# Side-chain changes in a minibinder against 7,8-dihydroneopterin aldolase

The target is 7,8-dihydroneopterin aldolase.

Target sequence: MTATYTITLKNCAFFARHGVLDEEEFLGQRFFVDAELVVDQGTALAEDCIDDTVHYGIAFAEIERIVTGRRRYLIEALALEVAKTLCARFRQIRKAKVSIRKPNAPVPGILDYVEVTVEHVAE

Starting binder sequence: GRLLWVHEGEIETESGNEYSLAVEFLLDEDDDEEFHVSAIYDKATGELVVFPFADYYPIYQFVRAAEEEFDEEYREANQ

Folding the sequences together gives this model.
Amino acid sequence: MTATYTITLKNCAFFARHGVLDEEEFLGQRFFVDAELVVDQGTALAEDCIDDTVHYGIAFAEIERIVTGRRRYLIEALALEVAKTLCARFRQIRKAKVSIRKPNAPVPGILDYVEVTVEHVAE
Amino acid sequence: GRLLWVHEGEIETESGNEYSLAVEFLLDEDDDEEFHVSAIYDKATGELVVFPFADYYPIYQFVRAAEEEFDEEYREANQ
């Protein structure tokens, strides 16, 4: 196994309409995404080569496209899709751990947010 | 382009919460004249509004009424 390093995209914010309630779909809400990417070191660090690393600008764009795309009922499904897509997009990623926070979750009670986390290991 | 409409108002819900809201509606530039809610924030602070489960429906109804009023005014101005 080669050495790895971690790239974290932290607290990415998007406005979207995920959720099962009609009110959620109509009103929308903000979702916050963390993506923790375990990346093969390869030659990128030793040779300071931008082409050999995971481009976090492109990774952010992939997350944005998915989260602001079609509505999902379950944010677990959304997080899994993001994780799988990132691993498929970048061959250097060994695994992706994706968290999604829903601060305005329709839960009877007092809490700051609901968070789901999924981890996908690249094949 | 895209057109931005901001609707401001106050609402008190049966749960006793008071909101001073700004609601943003966006219109497609070249397609149907449909607006979509793009933000809901506190009018004074500019921060996103988080509300409890009990307030979802009354806030939804408030925002929906604002959308219908704006849509009617927009259609009249463009006929």

All structures and binding changes described here are computed predictions, not experimental observations.

## 1. S38A/V49E/R64E

The S38A/V49E/R64E design is predicted to underperform the starting binder, which remains the current lead. Beforehand, the binder's strand residue S38 and loop residue V49 graze target F15 and N104, respectively, while helical R64 rests against target F26. The variant cannot be placed reliably on the target. The added negative charge may be unwelcome, but no single change can be blamed.

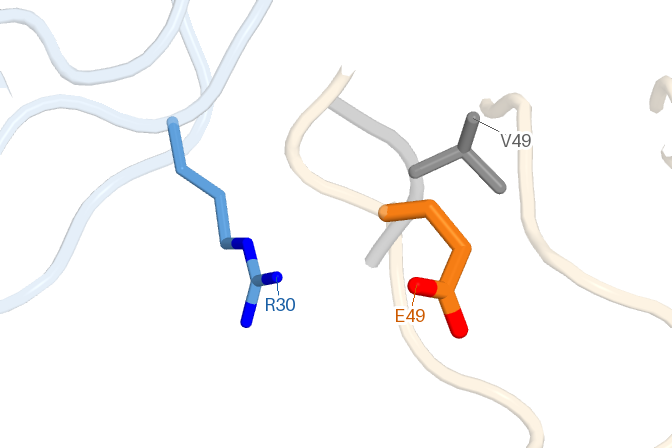
V49E is shown with target R30, the old side chain in gray, the new one in orange and the target in blue. In every panel, a dashed line is a polar contact in that particular model; the text counts only contacts that most of the models share.

## 2. F51H/F53L/V63M

Introduced into this binder, F51H/F53L/V63M is a predicted setback for binding. In the current lead, F51 lies against target N104, F53 covers the target loop P106–P108, and V63 meets target F26 and L27. No dependable binding arrangement emerges after the changes. Losing the aromatic face that covers the prolines is one plausible cause.

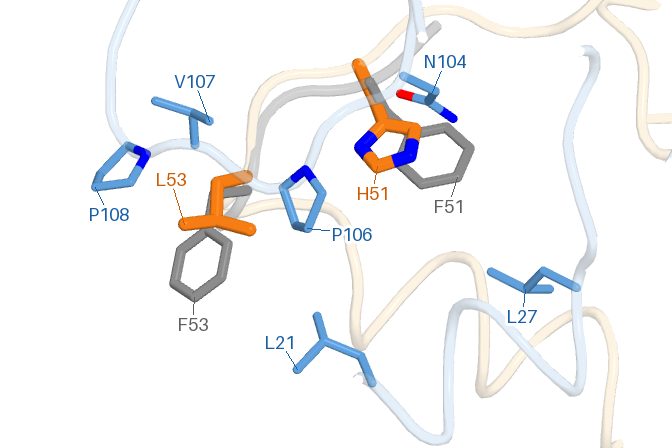
F53L and F51H are overlaid on the earlier design's pose, with target L21, L27, N104 and P106–P108.

## 3. F51Y/Y57F/V63K

In the F51Y/Y57F/V63K variant, modelled recognition of the target is poorer than in the current lead. Binder position 51 gains a hydroxyl beside target N104, and position 57, which only skims target E23, loses one. V63K is perhaps the likeliest problem, since it puts a charge where valine touches the nonpolar target residues F26 and L27. The resulting complex is too uncertain to confirm this.

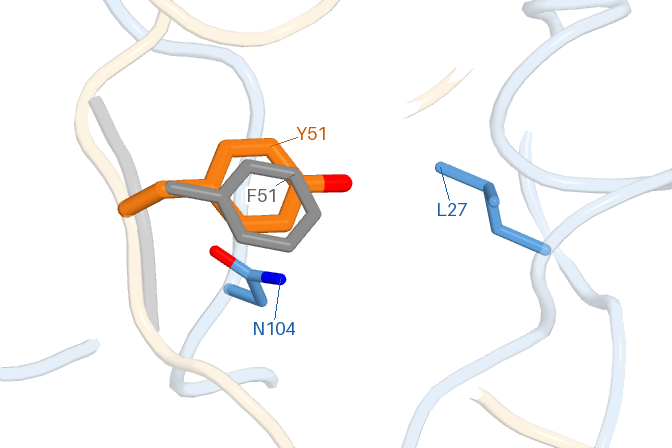
F51Y is overlaid on the earlier design's pose beside target L27 and N104.

## 4. S38E/I40A/I59S

Computed binding decreases with S38E/I40A/I59S. Binder I40 reaches from the third strand to target L27, which helical I59 also brushes, while binder S38 lies at the edge of target F15. The variant finds no convincing placement. Shortening both isoleucines probably strips nonpolar cover from L27, although the new glutamate could also contribute.

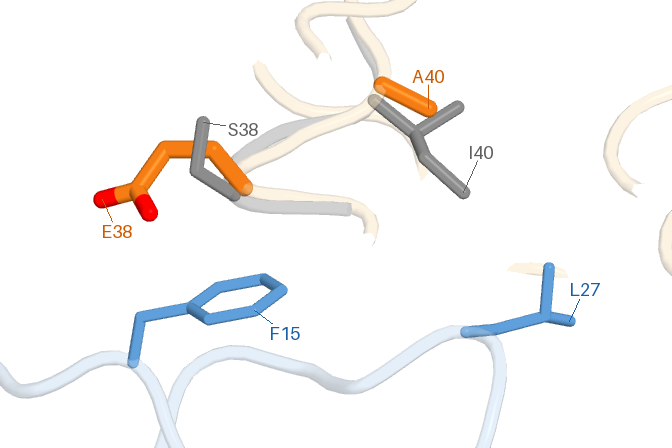
S38E and I40A are overlaid on the earlier design's pose with target F15 and L27.

## 5. H36E

With H36E on the binder, predicted binding is about level with the current lead. A glutamate at this strand position could in principle pair with target R17, but here it makes only the same glancing contact as the histidine. The change is not kept.

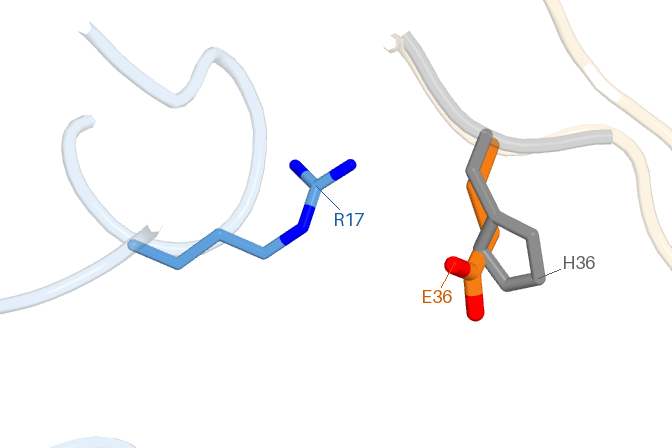
H36E is shown beside target R17.

## 6. E10D/H36K/E76R

The E10D/H36K/E76R mutant looks like a wash in the prediction. Binder positions 10, in the first strand, and 76, in the helix, make no lasting contact with the target before or after. Lysine at 36 stays at the fringe of target R17, suggesting that charge matters little while this contact is so loose. The starting binder remains the current lead.

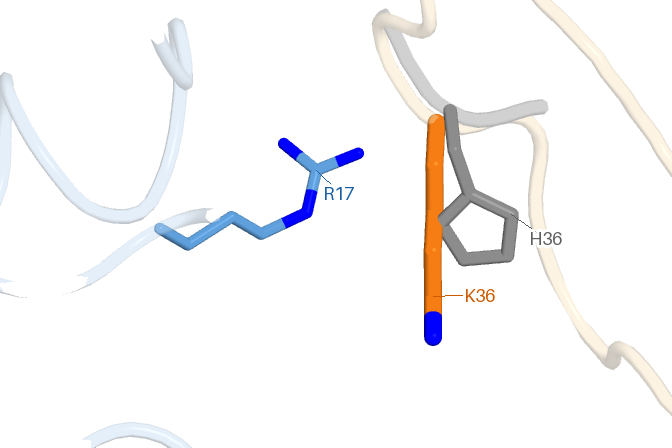
H36K is shown beside target R17.

## 7. V37S

The V37S design is predicted to fall behind the current lead. Binder V37, in the third strand, hydrogen-bonds through its backbone to target R17 and sets its side chain against target L27. Serine has the same backbone groups, yet the complex is no longer well defined. This isolated change suggests that valine's nonpolar bulk helps seat the strand.

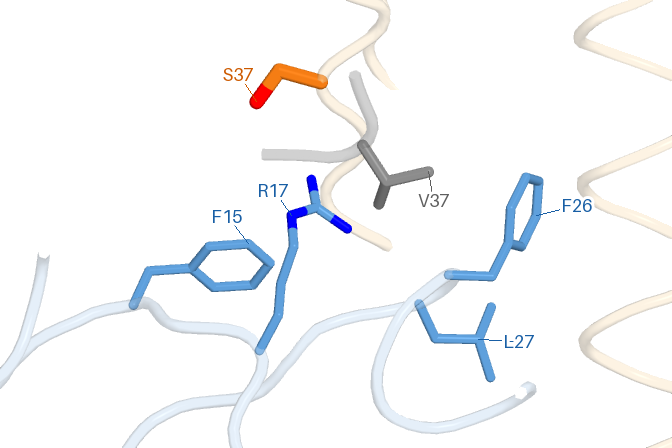
V37S is shown with target F15, R17, F26 and L27.

## 8. H36E/L48Y/Y56F

Introduced together, H36E/L48Y/Y56F brings a large improvement in predicted binding, and this design becomes the current lead. Binder E36 now forms a salt bridge with target R17. In the binder's loop, Y48 keeps leucine's contact with target R30 and extends to F32 and P103. In the helix, F56 gives up tyrosine's hydrogen bond to the backbone of target N104, but still lies against N104 and P106 and adds E23 and A105. Elsewhere, binder V37 gains target F26, and binder V50 loses target N104.

Broader aromatic packing may outweigh the lost hydrogen bond, though the credit cannot be divided. Since H36E alone is neutral in design 5, its salt bridge appears to depend on the accompanying changes.

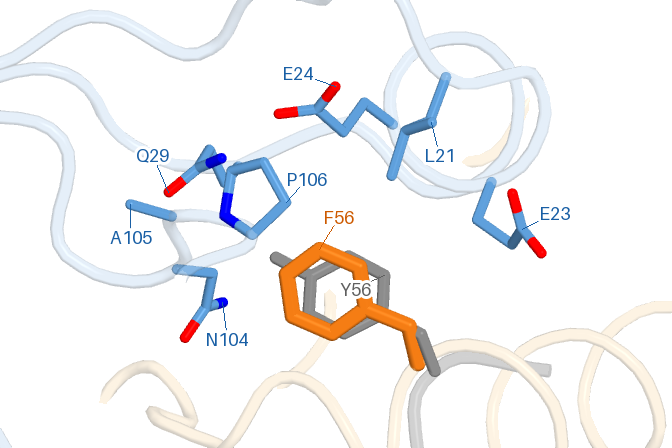
Y56F is shown with target L21, E23, E24, Q29 and N104–P106.

## 9. S38F

In the S38F variant, predicted recognition is about equal to that of the current lead. Despite its size, the new ring only skirts target F15 and R17. Binder Y48 exchanges target F32 and P103 for F15, and binder V49 loses a backbone hydrogen bond to target N104. Contacts shift without evident benefit, and serine is retained.

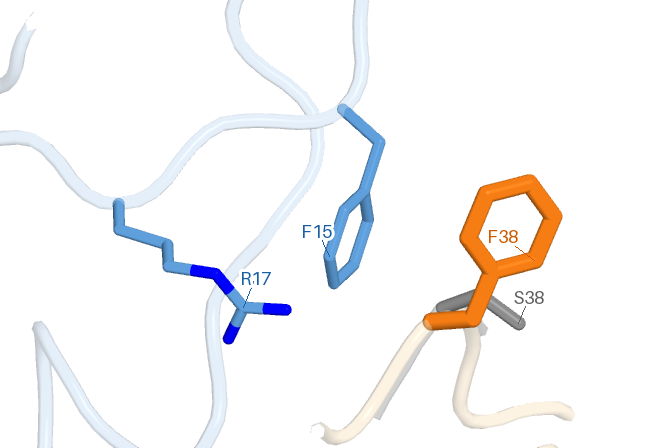
S38F is shown with target F15 and R17.

## 10. A39V/F53W/I59V

Computed binding drops sharply with A39V/F53W/I59V. In the current lead, F53 fits against target L21 and P106–P108, I59 touches target L27, and A39 just reaches target F15. The variant has no trustworthy bound geometry. Tryptophan may be too large for the site on the target loop, but the branched residue at 39 and the shorter one at 59 could share responsibility.

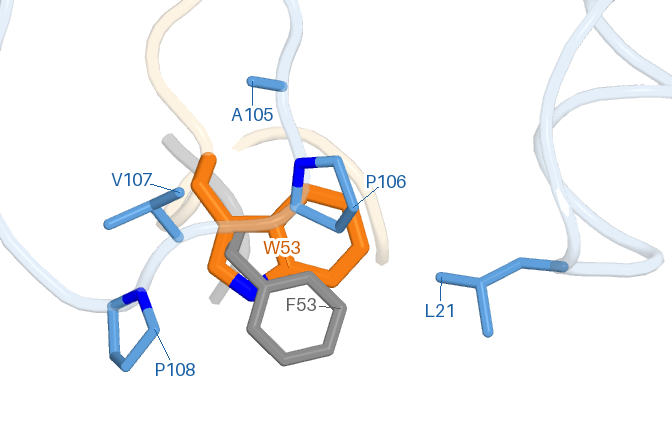
F53W is shown with target L21 and A105–P108.

## 11. I59V/R64V/E67I

With I59V/R64V/E67I on the binder, predicted binding is down against the current lead. These helical positions keep their partners, target L27 for 59 and target F26 for 64 and 67. The losses appear elsewhere, as binder V37 leaves F26 and binder Y60 leaves L27. A more hydrophobic helix face thus need not fit better, perhaps because these β-branched residues disturb neighbouring packing.

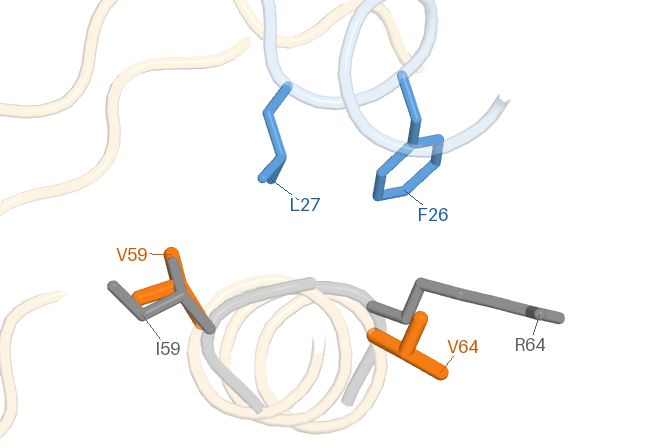
R64V and I59V are shown with target F26 and L27.

## 12. F51I

The F51I mutant looks like an improvement in the prediction and becomes the current lead. At this binder loop position, phenylalanine touches target L27 and N104 and makes a backbone hydrogen bond to N104. Isoleucine preserves the interactions with N104 but no longer reaches L27. The contacts do not explain the gain, though a smaller nonpolar residue might let the loop settle more easily.

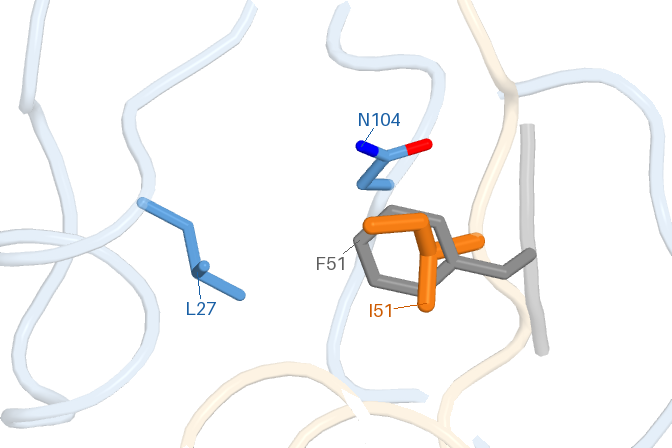
F51I is shown with target L27 and N104.

## 13. S15A

The S15A design is predicted to roughly match the current lead. Neither serine nor alanine in this binder loop makes a persistent contact with the target, so removing the hydroxyl presumably leaves the interface undisturbed. The change is not carried forward.

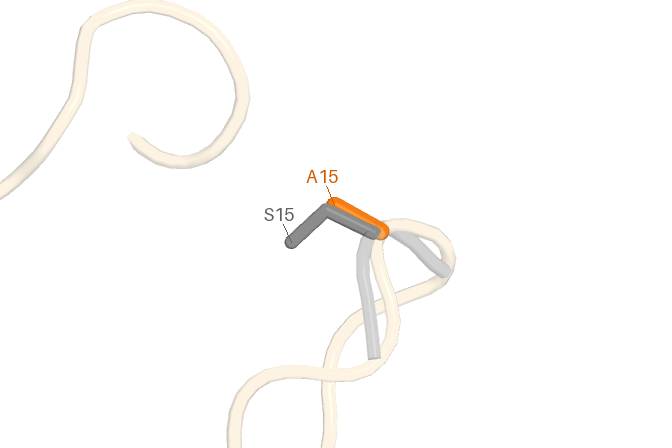
S15A is shown with no target residue near enough to draw.

## 14. E36R/I40F/V63I

Introduced into the current lead, E36R/I40F/V63I is a severe setback for predicted binding. E36R replaces the salt-bridge partner of target R17 with a like charge. The other changes enlarge binder side chains already in contact with target L27 and, for V63, F26. Repulsion and crowding are both plausible, but the variant's placement is too uncertain to distinguish them.

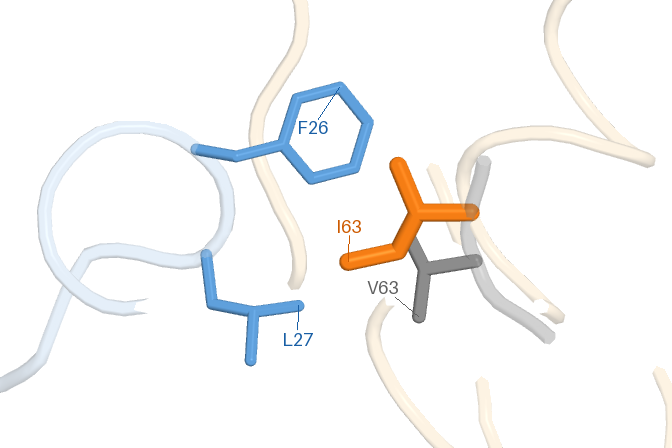
V63I is overlaid on the earlier design's pose with target F26 and L27.

## 15. V37A

In the V37A variant, modelled recognition is far poorer than in the current lead. Alanine keeps the backbone hydrogen bond to target R17 but loses valine's packing against target F26 and L27. The salt bridge from binder E36 to R17 also disappears. Together with V37S, this suggests that position 37 needs enough nonpolar bulk to reach the target helix, which may in turn hold E36 in place.

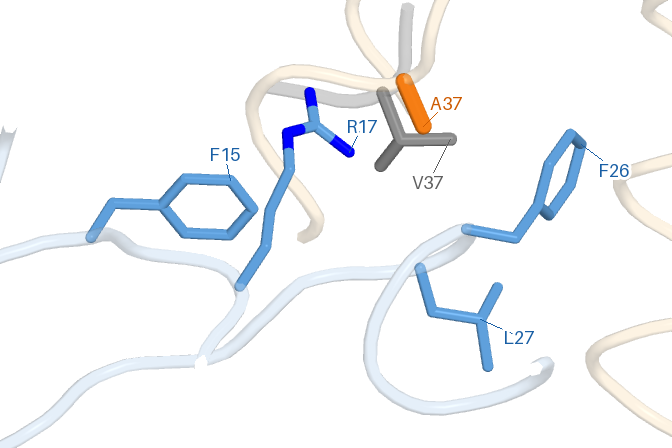
V37A is shown with target F15, R17, F26 and L27.

## 16. A39Y/Y48N/F53S

Computed binding decreases steeply with A39Y/Y48N/F53S. Binder Y39 gains packing against target F15 and a hydrogen bond to target R30, and binder N48 still touches R30. Binder S53 hydrogen-bonds to the backbone of target V107, but packs only against P106, where phenylalanine spans P106–P108. The new hydrogen bonds apparently cannot repay the lost aromatic surface, although the changes are not tested separately.

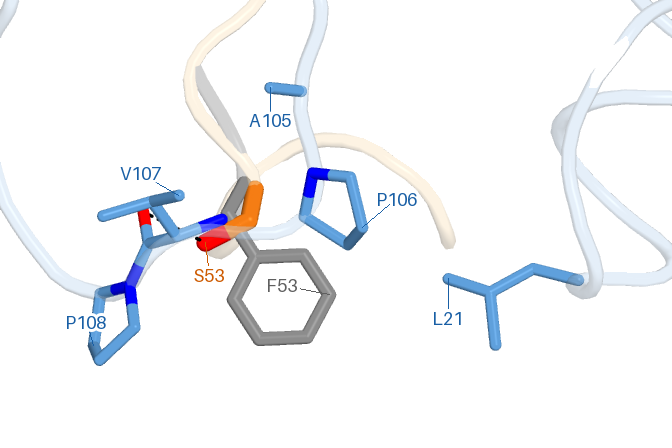
F53S is shown with target L21 and A105–P108.

## 17. Y57R/E67N/E76R

With Y57R/E67N/E76R on the binder, predicted binding is up, and this design becomes the current lead. Along the binder helix, R57 turns tyrosine's marginal contact with target E23 into a salt bridge. N67 settles against target F26, which the glutamate only grazes, while R76 makes no steady contact.

Charge pairing at 57 and a neutral residue beside the target's aromatic ring are both reasonable sources of the gain. E76R, also present in the neutral design 6, probably matters less.

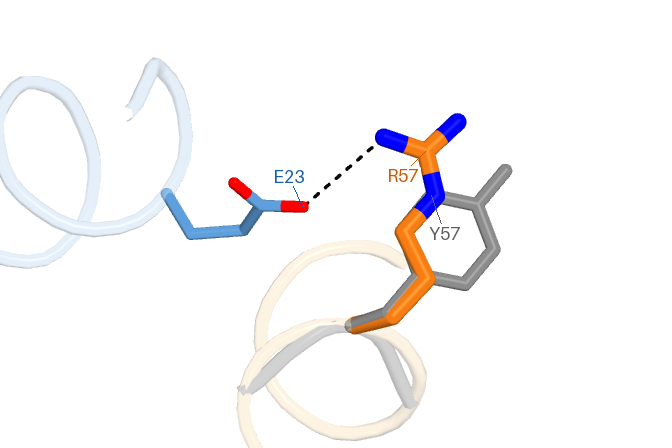
Y57R is shown with target E23.

## 18. Y48S/I51K/R64H

The Y48S/I51K/R64H mutant looks like a long step backward in the prediction. In the current lead, Y48 lies against target F15 and R30, I51 against target N104, and R64 against target F26. The changes remove a ring, add a charge and shorten a long side chain, respectively. Any of these could contribute, and no reliable complex remains to show which.

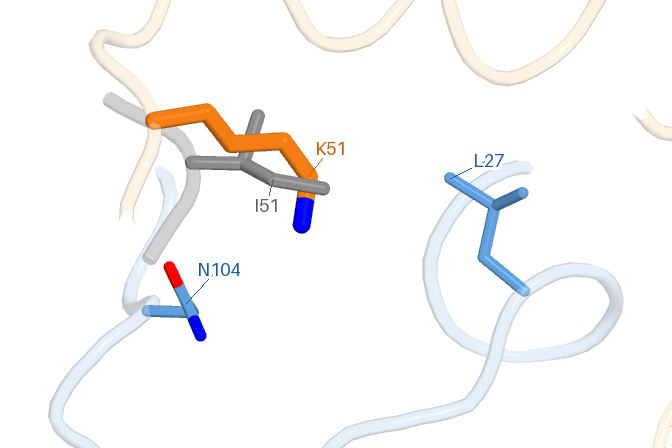
I51K is shown with target L27 and N104.

## 19. S38Q

The S38Q design is predicted to perform about as well as the current lead and is not adopted. Glutamine, like serine, only brushes target F15 and R17. As with phenylalanine in design 9, a larger side chain finds little to grip, suggesting that binder position 38 is peripheral.

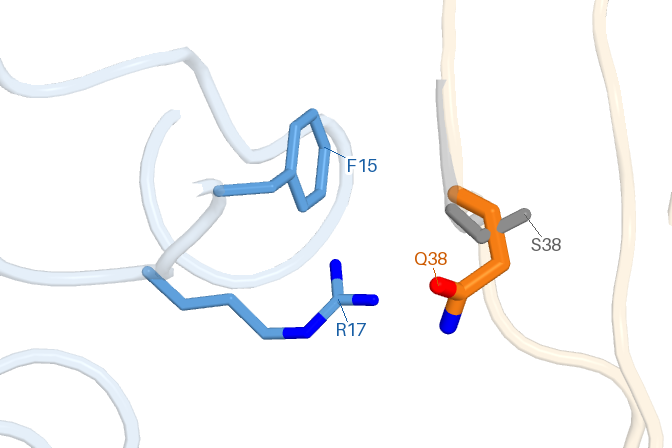
S38Q is shown with target F15 and R17.

## The final design and what the target favors

The best design overall is design 17, which carries H36E/L48Y/F51I/Y56F/Y57R/E67N/E76R, accumulated from designs 8, 12 and 17. It is predicted to bind far better than the starting binder, and its interface is modelled with confidence.

Final binder sequence: GRLLWVHEGEIETESGNEYSLAVEFLLDEDDDEEFEVSAIYDKATGEYVVIPFADFRPIYQFVRAANEEFDEEYRRANQ

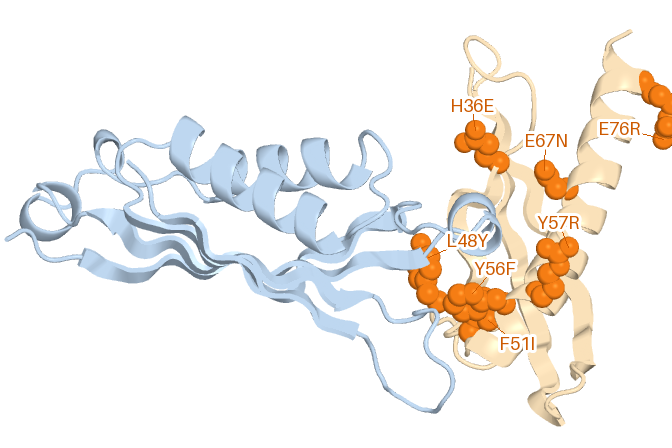
The whole final complex is shown with the target in pale blue, the binder in pale orange and the side chains that differ from the start as orange spheres.

The predictions favor closely fitted nonpolar cover over target F26 and L27, supplied by binder V37, I40, I59, Y60 and V63, with R64 and N67 also resting against F26. The clearest evidence is for valine at 37, where serine and alanine each lower predicted binding on their own.

Along the target loop N104–P108, they favor isoleucine over phenylalanine at binder position 51, with its backbone hydrogen bond to N104 intact, and phenylalanines at 53 and 56. Tyrosine at binder position 48 covers target F15 and R30. Complementary charges complete the interface, binder E36 pairing with target R17 and binder R57 with target E23. Support for these aromatic and charged residues comes from combined changes, so their individual worth is less certain.

The predictions argue against shrinking binder position 37 and, more tentatively, against small polar residues at 48 or 53, tryptophan at 53, lysine at 51 or 63, extra bulk at 40 and 63, and reversing the charge at 36 once its salt bridge has formed. Binder positions 15 and 38 offer little with the residues tried. Overall, the predictions favor side chains sized to the target's helix and loop, with opposite charges placed where they can reach their partners.